Changes to an antibody Fv against a Lipomycetaceae protein

The target was the transcriptional activator of glycolytic enzymes-domain-containing protein from Lipomycetaceae, possibly a single domain of it.

Target sequence: MDRATQSVDRFWEEWTVGINGSPSIEALNATFRASWRSEVAERKFYSQRLVLVRTIQYMVRTRHISHQEAVDELEKRRREENISLSRLCRLLKEEETKRTE

Starting Fv, with VH and VL each numbered sequentially: VH: EVQLQESGPSLVKPSQTLSLTCSVTGDSVTSDYWSWIRKFPGNKLEYMGYIDKKGDTYYHPSLKSRISITRDTSKNQHYLQLSSVTTEDTATYYCANYDLDYWGEGTLVTVSA VL: DIVLTQSPATLSVTPGDSVSLSCRASQSIWSFLHWYQQKSHESPRLLIKYASTLESGIPSRFSGSGSGTDFTLSINSVETEDFGMYFCQQSEGPPFTFGGGTKLEIK

Structure prediction before any mutation:
């Protein structure tokens, strides 16, 4: 996965379509499951970013908006709060935990 | 295995309310989001709306004033109501899960005087 | 609303032929395009999800490709049970929409 990704919309492109000529993360998962992420650091990074995917899906299904609108809303939040993508992921993980209790 | 079955009247008069039931077996009605889809004569499919795990709903904007999707967790069923029907509402009605990978058999509803 | 345009409207083929069905979206839907088969008097059956992922239990002669606005369903060596209607459906955003369908018919 690309460590230079700094925004929700760039991450979403990598996940759904692929970036820089690489396959999408969706395609890698469908073809290879977990084997394309054998390094410990890659698995941890993937796990951290997976919360973005789950949050976007949750927003689409419960707020009845498009995936693009959910992506735009999360990126707007990240920019307005002046936080990194990694910090946004940690905040979203905490919010997810409260929501599932 | 998840199975879905629609039931309700096959003939409805104009201006009445169309009411259909979807019975869910093999899973709990609270474990997924549940959708209604209809297929018009001429093979046109329309996604009507869904109900989420909390019971909140999404409706197609063209139907929003006339549609209601509800559920009964004790009967493991969800329901479609469409009010003020016209002959243009004649279609085969399907229930499905949110991702549309499980579909009911469908039920033809004819709106005719 | 996102319009999905399927072409051709009808394909007439002989069993054993290979075919491609097109679905074009009016705006980018990323990978959120799904393919369904519907035979006479049956419910739709999911074939391909997320543009290219084959649904469990679907024969490997079916495949999907594309992203963004242009998508293709391919059937290698059509079999007699493959004749029927094929629909694409988008789940990028509400209202979720279907294409108008392609009829795959014998000869």
């Amino acid at each position: 996965m690309d460590r230079a990704t700094q925004s929700v919309d760039r991450f979403w492109e990598e996940w759904t379509v692929g970036i820089n000529g690489s396959p999408s993360i969706e395609a890698l998962n469908a073809t290879f499951r977990a084997s394309w992420r054998s390094e410990v650091a890659e698995r941890k990074f993937y796990s951290q970013r997976l919360v973005l995917v789950r949050t976007i899906q949750y927003m689409v299904r419960t707020r009845h908006i498009s995936h693009q609108e959910a992506v735009d809303e999360l990126e707007k939040r990240r920019r307005e709060e002046n936080i990194s993508l990694s910090r946004l992921c940690r905040l979203l993980k905490e919010e997810e935990t409260k929501r599932t209790e | 295995e998840v199975q879905l079955q629609e039931s309700g009247p096959s003939l409805v008069k104009p201006s009445q309310t169309l009411s259909l039931t979807c019975s869910v077996t093999g899973d709990s009605v609270t474990s997924d989001y549940w959708s209604w889809i209809r297929k018009f004569p001429g093979n046109k499919l329309e996604y009507m709306g869904y109900i989420d795990k909390k019971g909140d709903t999404y409706y197609h904007p063209s139907l929003k004033s006339r549609i209601s999707i509800t559920r009964d967790t004790s009967k493991n069923q969800h329901y479609l109501q469409l009010s003020s029907v016209t002959t243009e509402d004649t279609a085969t009605y399907y229930c499905a899960n949110y991702d549309l990978d499980y579909w009911g058999e469908g039920t033809l509803v004819t709106v005719s005087a | 609303d996102i319009v999905l345009t399927q072409s051709p409207a009808t394909l007439s083929v002989t069993p054993g032929d290979s075919v491609s069905l097109s679905c074009r979206a009016s705006q980018s839907i990323w990978s959120f395009l799904h393919w369904y088969q519907q035979k006479s008097h049956e419910s739709p059956r999911l074939l391909i999800k997320y543009a290219s992922t084959l649904e469990s239990g679907i024969p490997s002669r079916f495949s999907g490709s594309g992203s963004g606005t242009d998508f293709t369903l391919s059937i290698n060596s059509v079999e007699t049970e493959d004749f029927g209607m094929y629909f694409c459906q988008q789940s990028e955003g509400p209202p979720f929409t279907f294409g108008g369908g392609t009829k795959l018919e014998i000869k």

Every structure and outcome described here is a computed prediction, and nothing was measured.

Trial 1. VL W30S, VL T53I and VL E92N together gave a large predicted loss against the starting design. In CDR-L1, VL W30 had lain against target W12, E13 and Q68 and hydrogen bonded to Q68. In CDR-L3, VL E92 had held target H67 through both backbone and side chain, and had also hydrogen bonded to the backbone of target Q68. VL T53 had only grazed target A30. The variant could not be placed reliably, so its contacts were unknown. Serine offers little of an indole's surface and asparagine is shorter than glutamate and uncharged, making these the likelier causes, although no single change could be blamed. The starting design remained the running best.

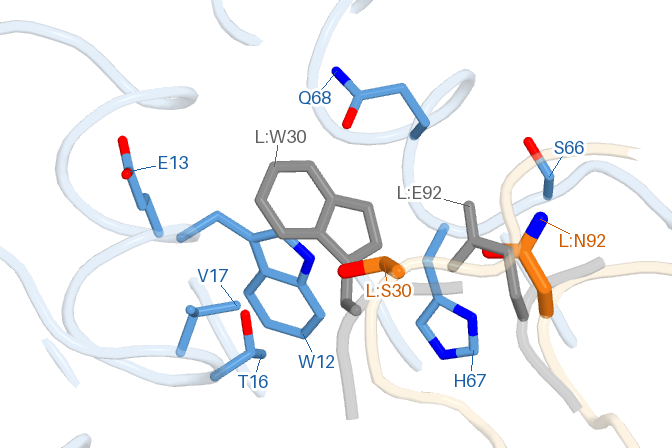
VL E92N and VL W30S near target W12, E13, H67 and Q68, with old side chains in gray, new ones in orange and target residues in blue. In every panel, a dashed line is a polar contact in that particular model; some don't hold up in repeat predictions, and the text doesn't count them.

Trial 2. With VL S31L, VL F32L and VL E92N, the design was predicted to bind much more weakly than the running best. VL S31 had rested on target T16 and hydrogen bonded to target E26, a bond that a leucine side chain cannot make. Its CDR-L1 neighbor VL F32 had touched target W12, T16 and H67. No dependable structure emerged to separate these effects. VL E92N was shared with trial 1, which raised suspicion without isolating it, and the changes were dropped.

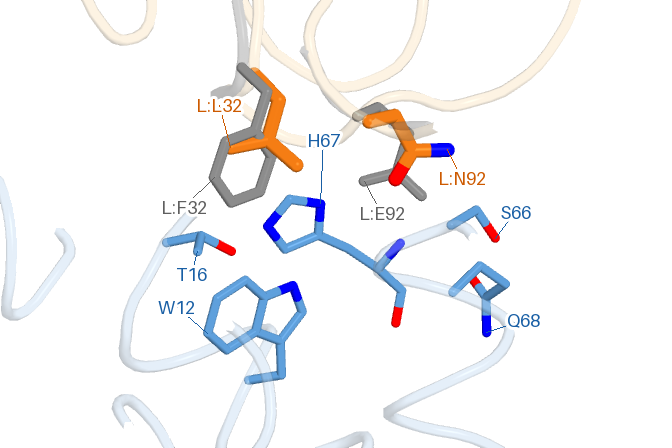
VL E92N and VL F32L with target W12, T16, S66, H67 and Q68.

Trial 3. The combination of VH Y50A, VH D52G and VL G93V was far inferior by the score. VH Y50, in CDR-H2, had hydrogen bonded to the backbone of target R61 and leaned on target H64. VH D52 had been at the fringe of target R61, and VL G93 at the fringe of target S66. The variant's position on the target was uncertain. Alanine lacks both the ring and the hydroxyl of tyrosine, while a branched valine in place of glycine could have strained CDR-L3 beside VL E92. Either might have contributed, and none of the changes was kept.

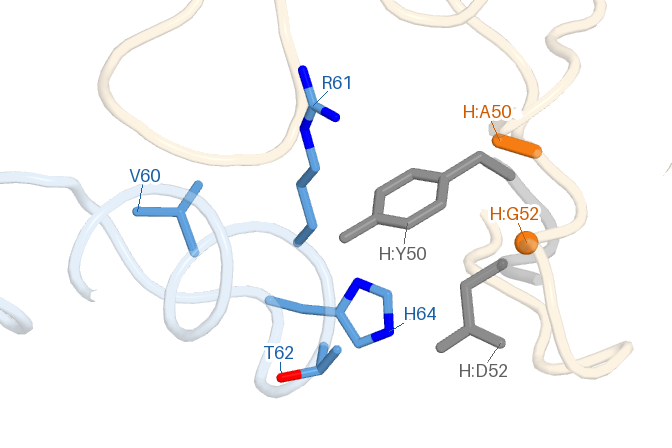
VH Y50A and VH D52G with target V60, R61, T62 and H64.

Trial 4. VH Y58S was predicted to be tolerated, scoring about level with the running best. The CDR-H2 tyrosine had packed against H64 in a target loop, and the serine still did. This suggested that the contact did not depend on a large aromatic ring. With no clear gain, the tyrosine stayed.

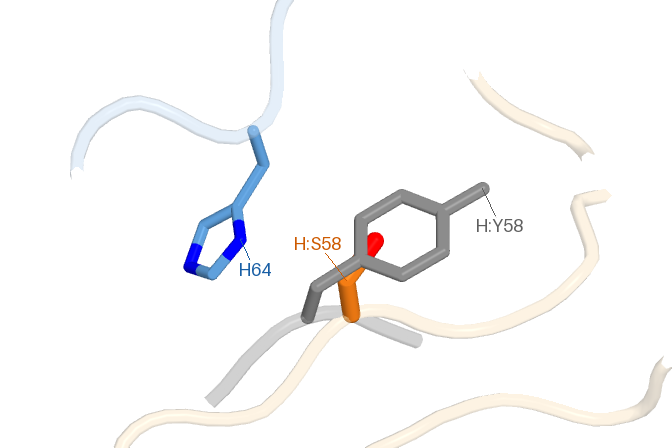
VH Y58S beside target H64.

Trial 5. VH Y33W, VL S91N and VL E92Q made a much poorer predicted binder. VH Y33, in CDR-H1, had lain against target R61, and VL S91 had hydrogen bonded to target H67 through its own backbone. Both replacements added bulk. Glutamine at VL 92 preserved the length of glutamate but removed the charge and turned an acceptor into a donor, which may not suit the groups around target H67 and Q68. With no trustworthy model of the complex, this remained an inference, and the variant was set aside.

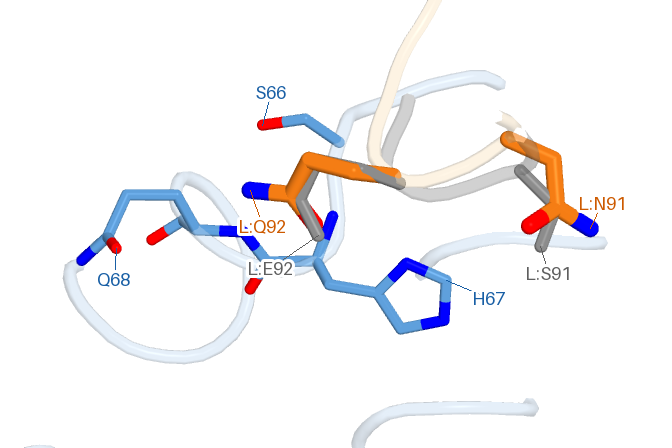
VL E92Q and VL S91N with target S66, H67 and Q68.

Trial 6. VL E92D alone was predicted to be severely damaging. Aspartate keeps the negative charge and is just one methylene shorter, yet the variant had no convincing placement on the target. Charge alone was therefore not enough. Glutamate probably had the reach to hydrogen bond to target H67 and the Q68 backbone while its own backbone stayed paired with H67, at the start of a target helix. Because this position was so sensitive, it may also have accounted for much of the loss in trials 1, 2 and 5. VL E92 was retained.

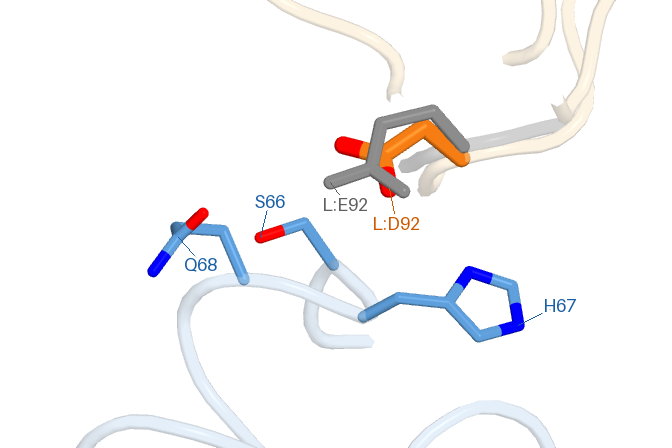
VL E92D with target S66, H67 and Q68.

Trial 7. VH Y33H, VL W30Y and VL E92D produced a large predicted loss and were not adopted. The first two put smaller rings where the originals had met target R61 and target W12, E13 and Q68, respectively. The new contacts could not be read with confidence. Since VL E92D had been enough to cause such a loss by itself, the trial showed only that these aromatic replacements did not rescue it.

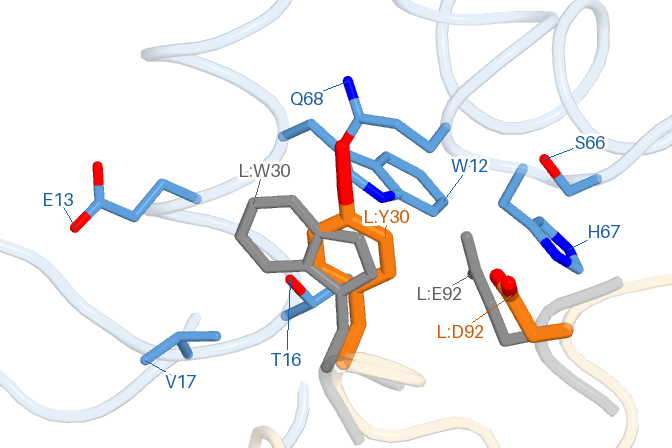
VL W30Y and VL E92D among target W12, E13, T16, H67 and Q68.

Trial 8. After VH Y98F, VL S31E and VL E92Y, the Fv was predicted to bind far more weakly. VH Y98, in CDR-H3, had flanked target R61, and phenylalanine kept its ring without the hydroxyl. VL S31E put an acid where serine had bonded to the acidic target E26, inviting repulsion. VL E92Y replaced the carboxylate at target H67 with a bulky neutral ring. The last two seemed the more disruptive, but the modelled arrangement was too uncertain to tell. The running best was unchanged.

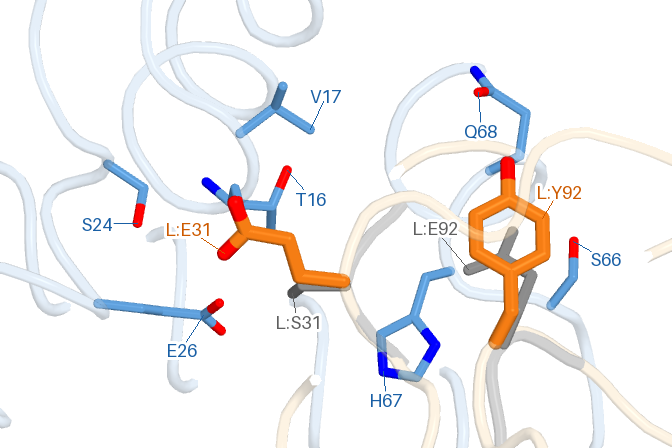
VL E92Y and VL S31E, overlaid on the earlier design's pose, with target T16, E26, H67 and Q68.

Trial 9. VH D52N, VH K54G and VL T53E left the predicted binding essentially unchanged. VH N52 brushed target H64 as well as R61, and VH G54 gave up the lysine's faint contact with target Y58. In CDR-L2, VL E53 packed against target A30, which threonine had hardly reached. Elsewhere, VH Y50 lost its hydrogen bond to the target R61 backbone. Small gains and losses may have cancelled, or these peripheral contacts may have mattered little. The changes were not carried forward.

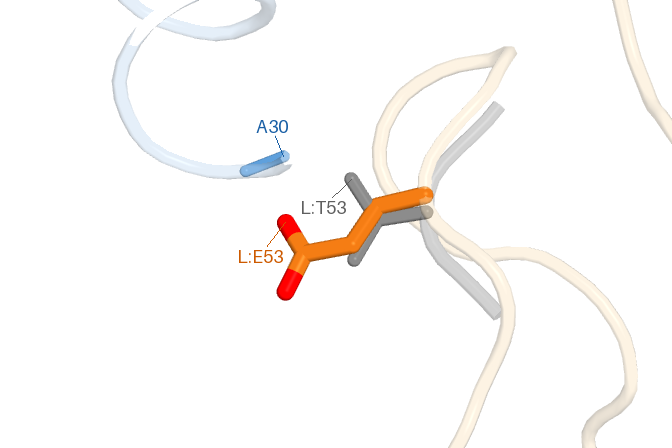
VL T53E beside target A30.

Trial 10. VL P94M was much inferior to the running best by the score. The proline had sat against H64 and I65 in the target loop leading to H67, and no reliable complex was obtained with methionine. Proline provides a compact nonpolar surface and restricts the backbone. A long, flexible replacement may have fitted the target loop poorly or loosened the CDR-L3 shape that presents VL E92. The proline was kept.

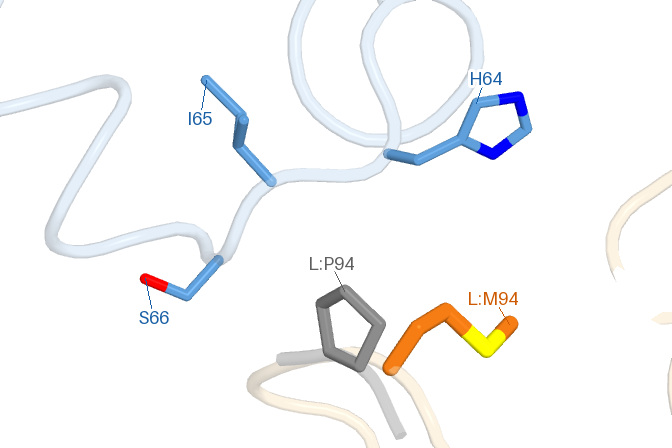
VL P94M with target H64, I65 and S66.

Trial 11. VL F32Q gave a predicted gain and became the running best. Phenylalanine had touched target W12, T16 and H67, whereas glutamine packed only against H67. VL T53 settled against target A30, and VL W30 lost its hydrogen bond to target Q68. These contacts did not readily explain the gain. A slimmer, polar side chain may have let VL sit more comfortably on this partly polar surface. The position evidently did not need an aromatic ring, so the loss in trial 2 could not simply be assigned to removing it.

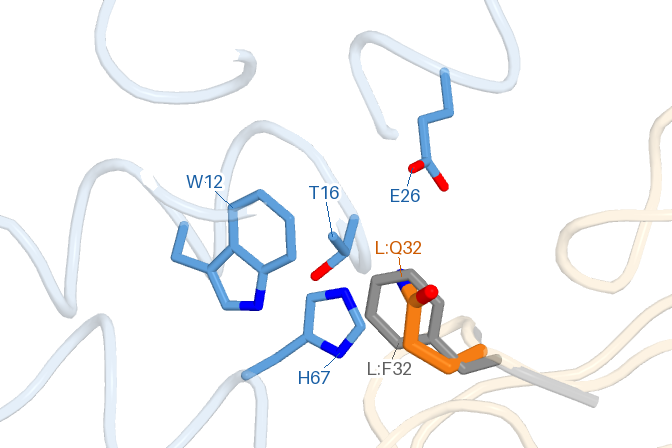
VL F32Q with target W12, T16, E26 and H67.

Trial 12. VH Y98W, made on the design now carrying VL Q32, was predicted to be highly damaging. The tyrosine had packed against target R61, which also touched VH Y33 and formed a salt bridge with VH D99. Tryptophan often stacks well on arginine, but this variant could not be positioned with confidence. The larger ring may have crowded the arginine or disturbed the short CDR-H3 that carries VH D99. VH Y98 stayed.

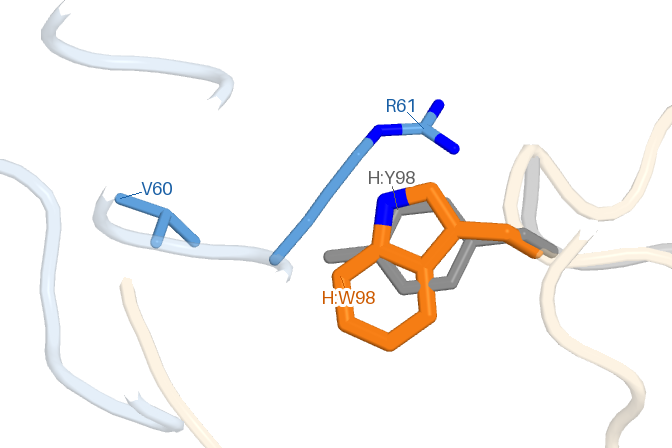
VH Y98W with target V60 and R61.

Trial 13. VH Y33H, VL W30S and VL Y50R yielded a far poorer predicted binder and were discarded. In the running best, VL W30 had covered target W12, E13, T16 and Q68, and VH Y33 had still flanked target R61. VL Y50, in CDR-L2, had been only marginally in contact with target E26. An arginine there could in principle pair with that acid, but the uncertain model gave no evidence for it. Losing the tryptophan's surface was a plausible cause, though the changes were not separated.

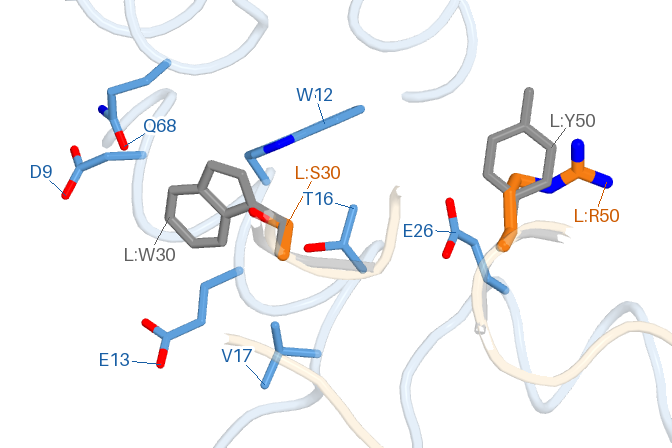
VL W30S and VL Y50R, overlaid on the earlier design's pose, with target W12, E13, T16, E26 and Q68.

Trial 14. VL W30A by itself brought a large predicted loss. Cutting the indole back to a methyl group removed the side chain that had spanned target W12, E13 and T16 on one helix and Q68 on another, and no credible placement remained. The hydrogen bond to Q68 had already gone in trial 11, so broad packing was probably the tryptophan's main contribution. This also fitted the losses with serine in trials 1 and 13. VL W30 was retained.

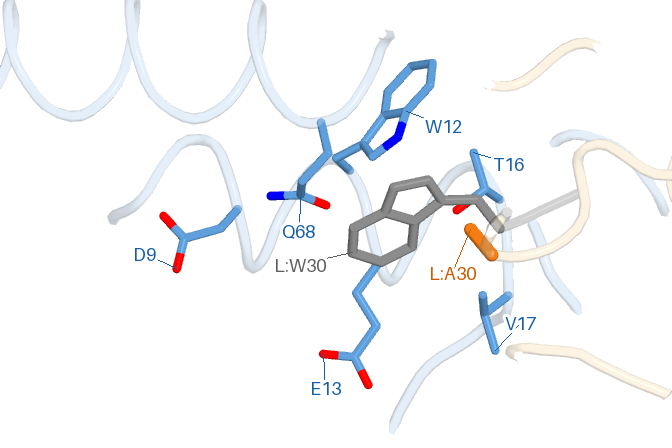
VL W30A with target D9, W12, E13, T16, V17 and Q68.

Trial 15. VH T57P was predicted to be advantageous and joined VL F32Q in the running best. Threonine and proline alike only skimmed target H64, so direct contact did not account for the result. Proline may have stiffened the end of CDR-H2 next to VH Y58, though that was conjecture.

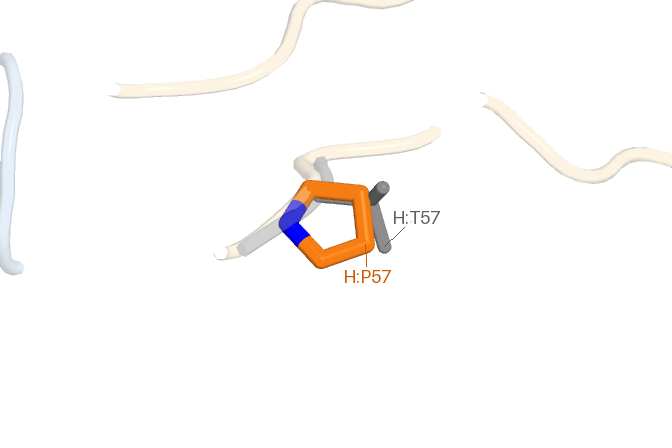
VH T57P, with no target residue near enough to be drawn.

Trial 16. With VH S31R, VH K53P and VL S31N, the design was predicted to bind more tightly, and all three changes were kept. Neither VH position made a lasting target contact before or after. VL N31 preserved the serine's packing on target T16 and its hydrogen bond to target E26, and added a hydrogen bond to the T16 backbone. A neutral amide, longer than serine and able to donate hydrogen bonds, seemed well suited to these acceptors. It was the most visible explanation, but indirect effects of the VH changes could not be excluded.

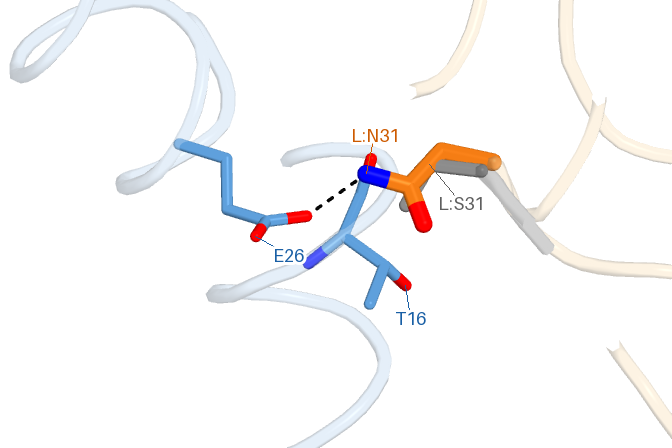
VL S31N with target T16 and E26.

The best design overall carried VH S31R, K53P and T57P with VL S31N and F32Q. It was a much better predicted binder than the starting Fv, with moderate confidence in the modelled interface.

Final sequence: VH: EVQLQESGPSLVKPSQTLSLTCSVTGDSVTRDYWSWIRKFPGNKLEYMGYIDPKGDPYYHPSLKSRISITRDTSKNQHYLQLSSVTTEDTATYYCANYDLDYWGEGTLVTVSA VL: DIVLTQSPATLSVTPGDSVSLSCRASQSIWNQLHWYQQKSHESPRLLIKYASTLESGIPSRFSGSGSGTDFTLSINSVETEDFGMYFCQQSEGPPFTFGGGTKLEIK

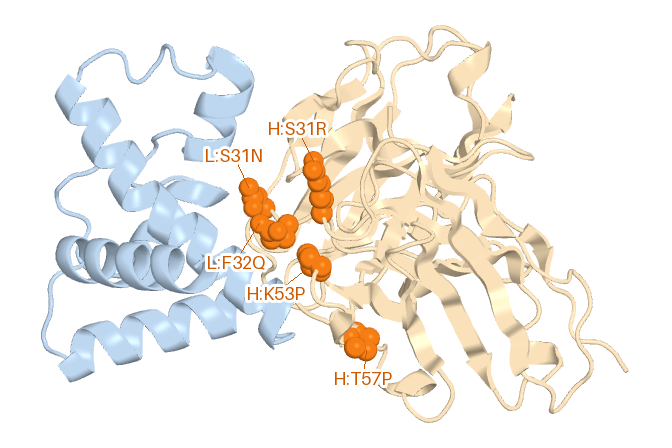
The whole final complex, with the target in pale blue, the binder in pale orange and the side chains that differ from the start as orange spheres.

Against this target, the predictions favored keeping a glutamate at VL 92 for target H67 and Q68, a tryptophan at VL 30 across target W12, E13 and Q68, a proline at VL 94 against target H64 and I65, and a tyrosine at VH 98 beside target R61. Each had support from a single change. VH Y33, VH Y50 and VH D99 completed the aromatic, hydrogen-bonding and acidic surroundings of target R61, although none was tested alone.

Around that core, the predictions favored glutamine over phenylalanine at VL 32, proline at VH 57 and, less certainly, a neutral hydrogen-bond donor such as asparagine at VL 31, facing target T16 and E26. VH 58 accepted a small side chain. They argued against shortening VL E92, stripping the ring from VL W30, replacing VL P94 with a long flexible residue or enlarging VH Y98. On weaker evidence from combined changes, they also discouraged a neutral residue at VL 92 and an acidic or purely hydrophobic one at VL 31.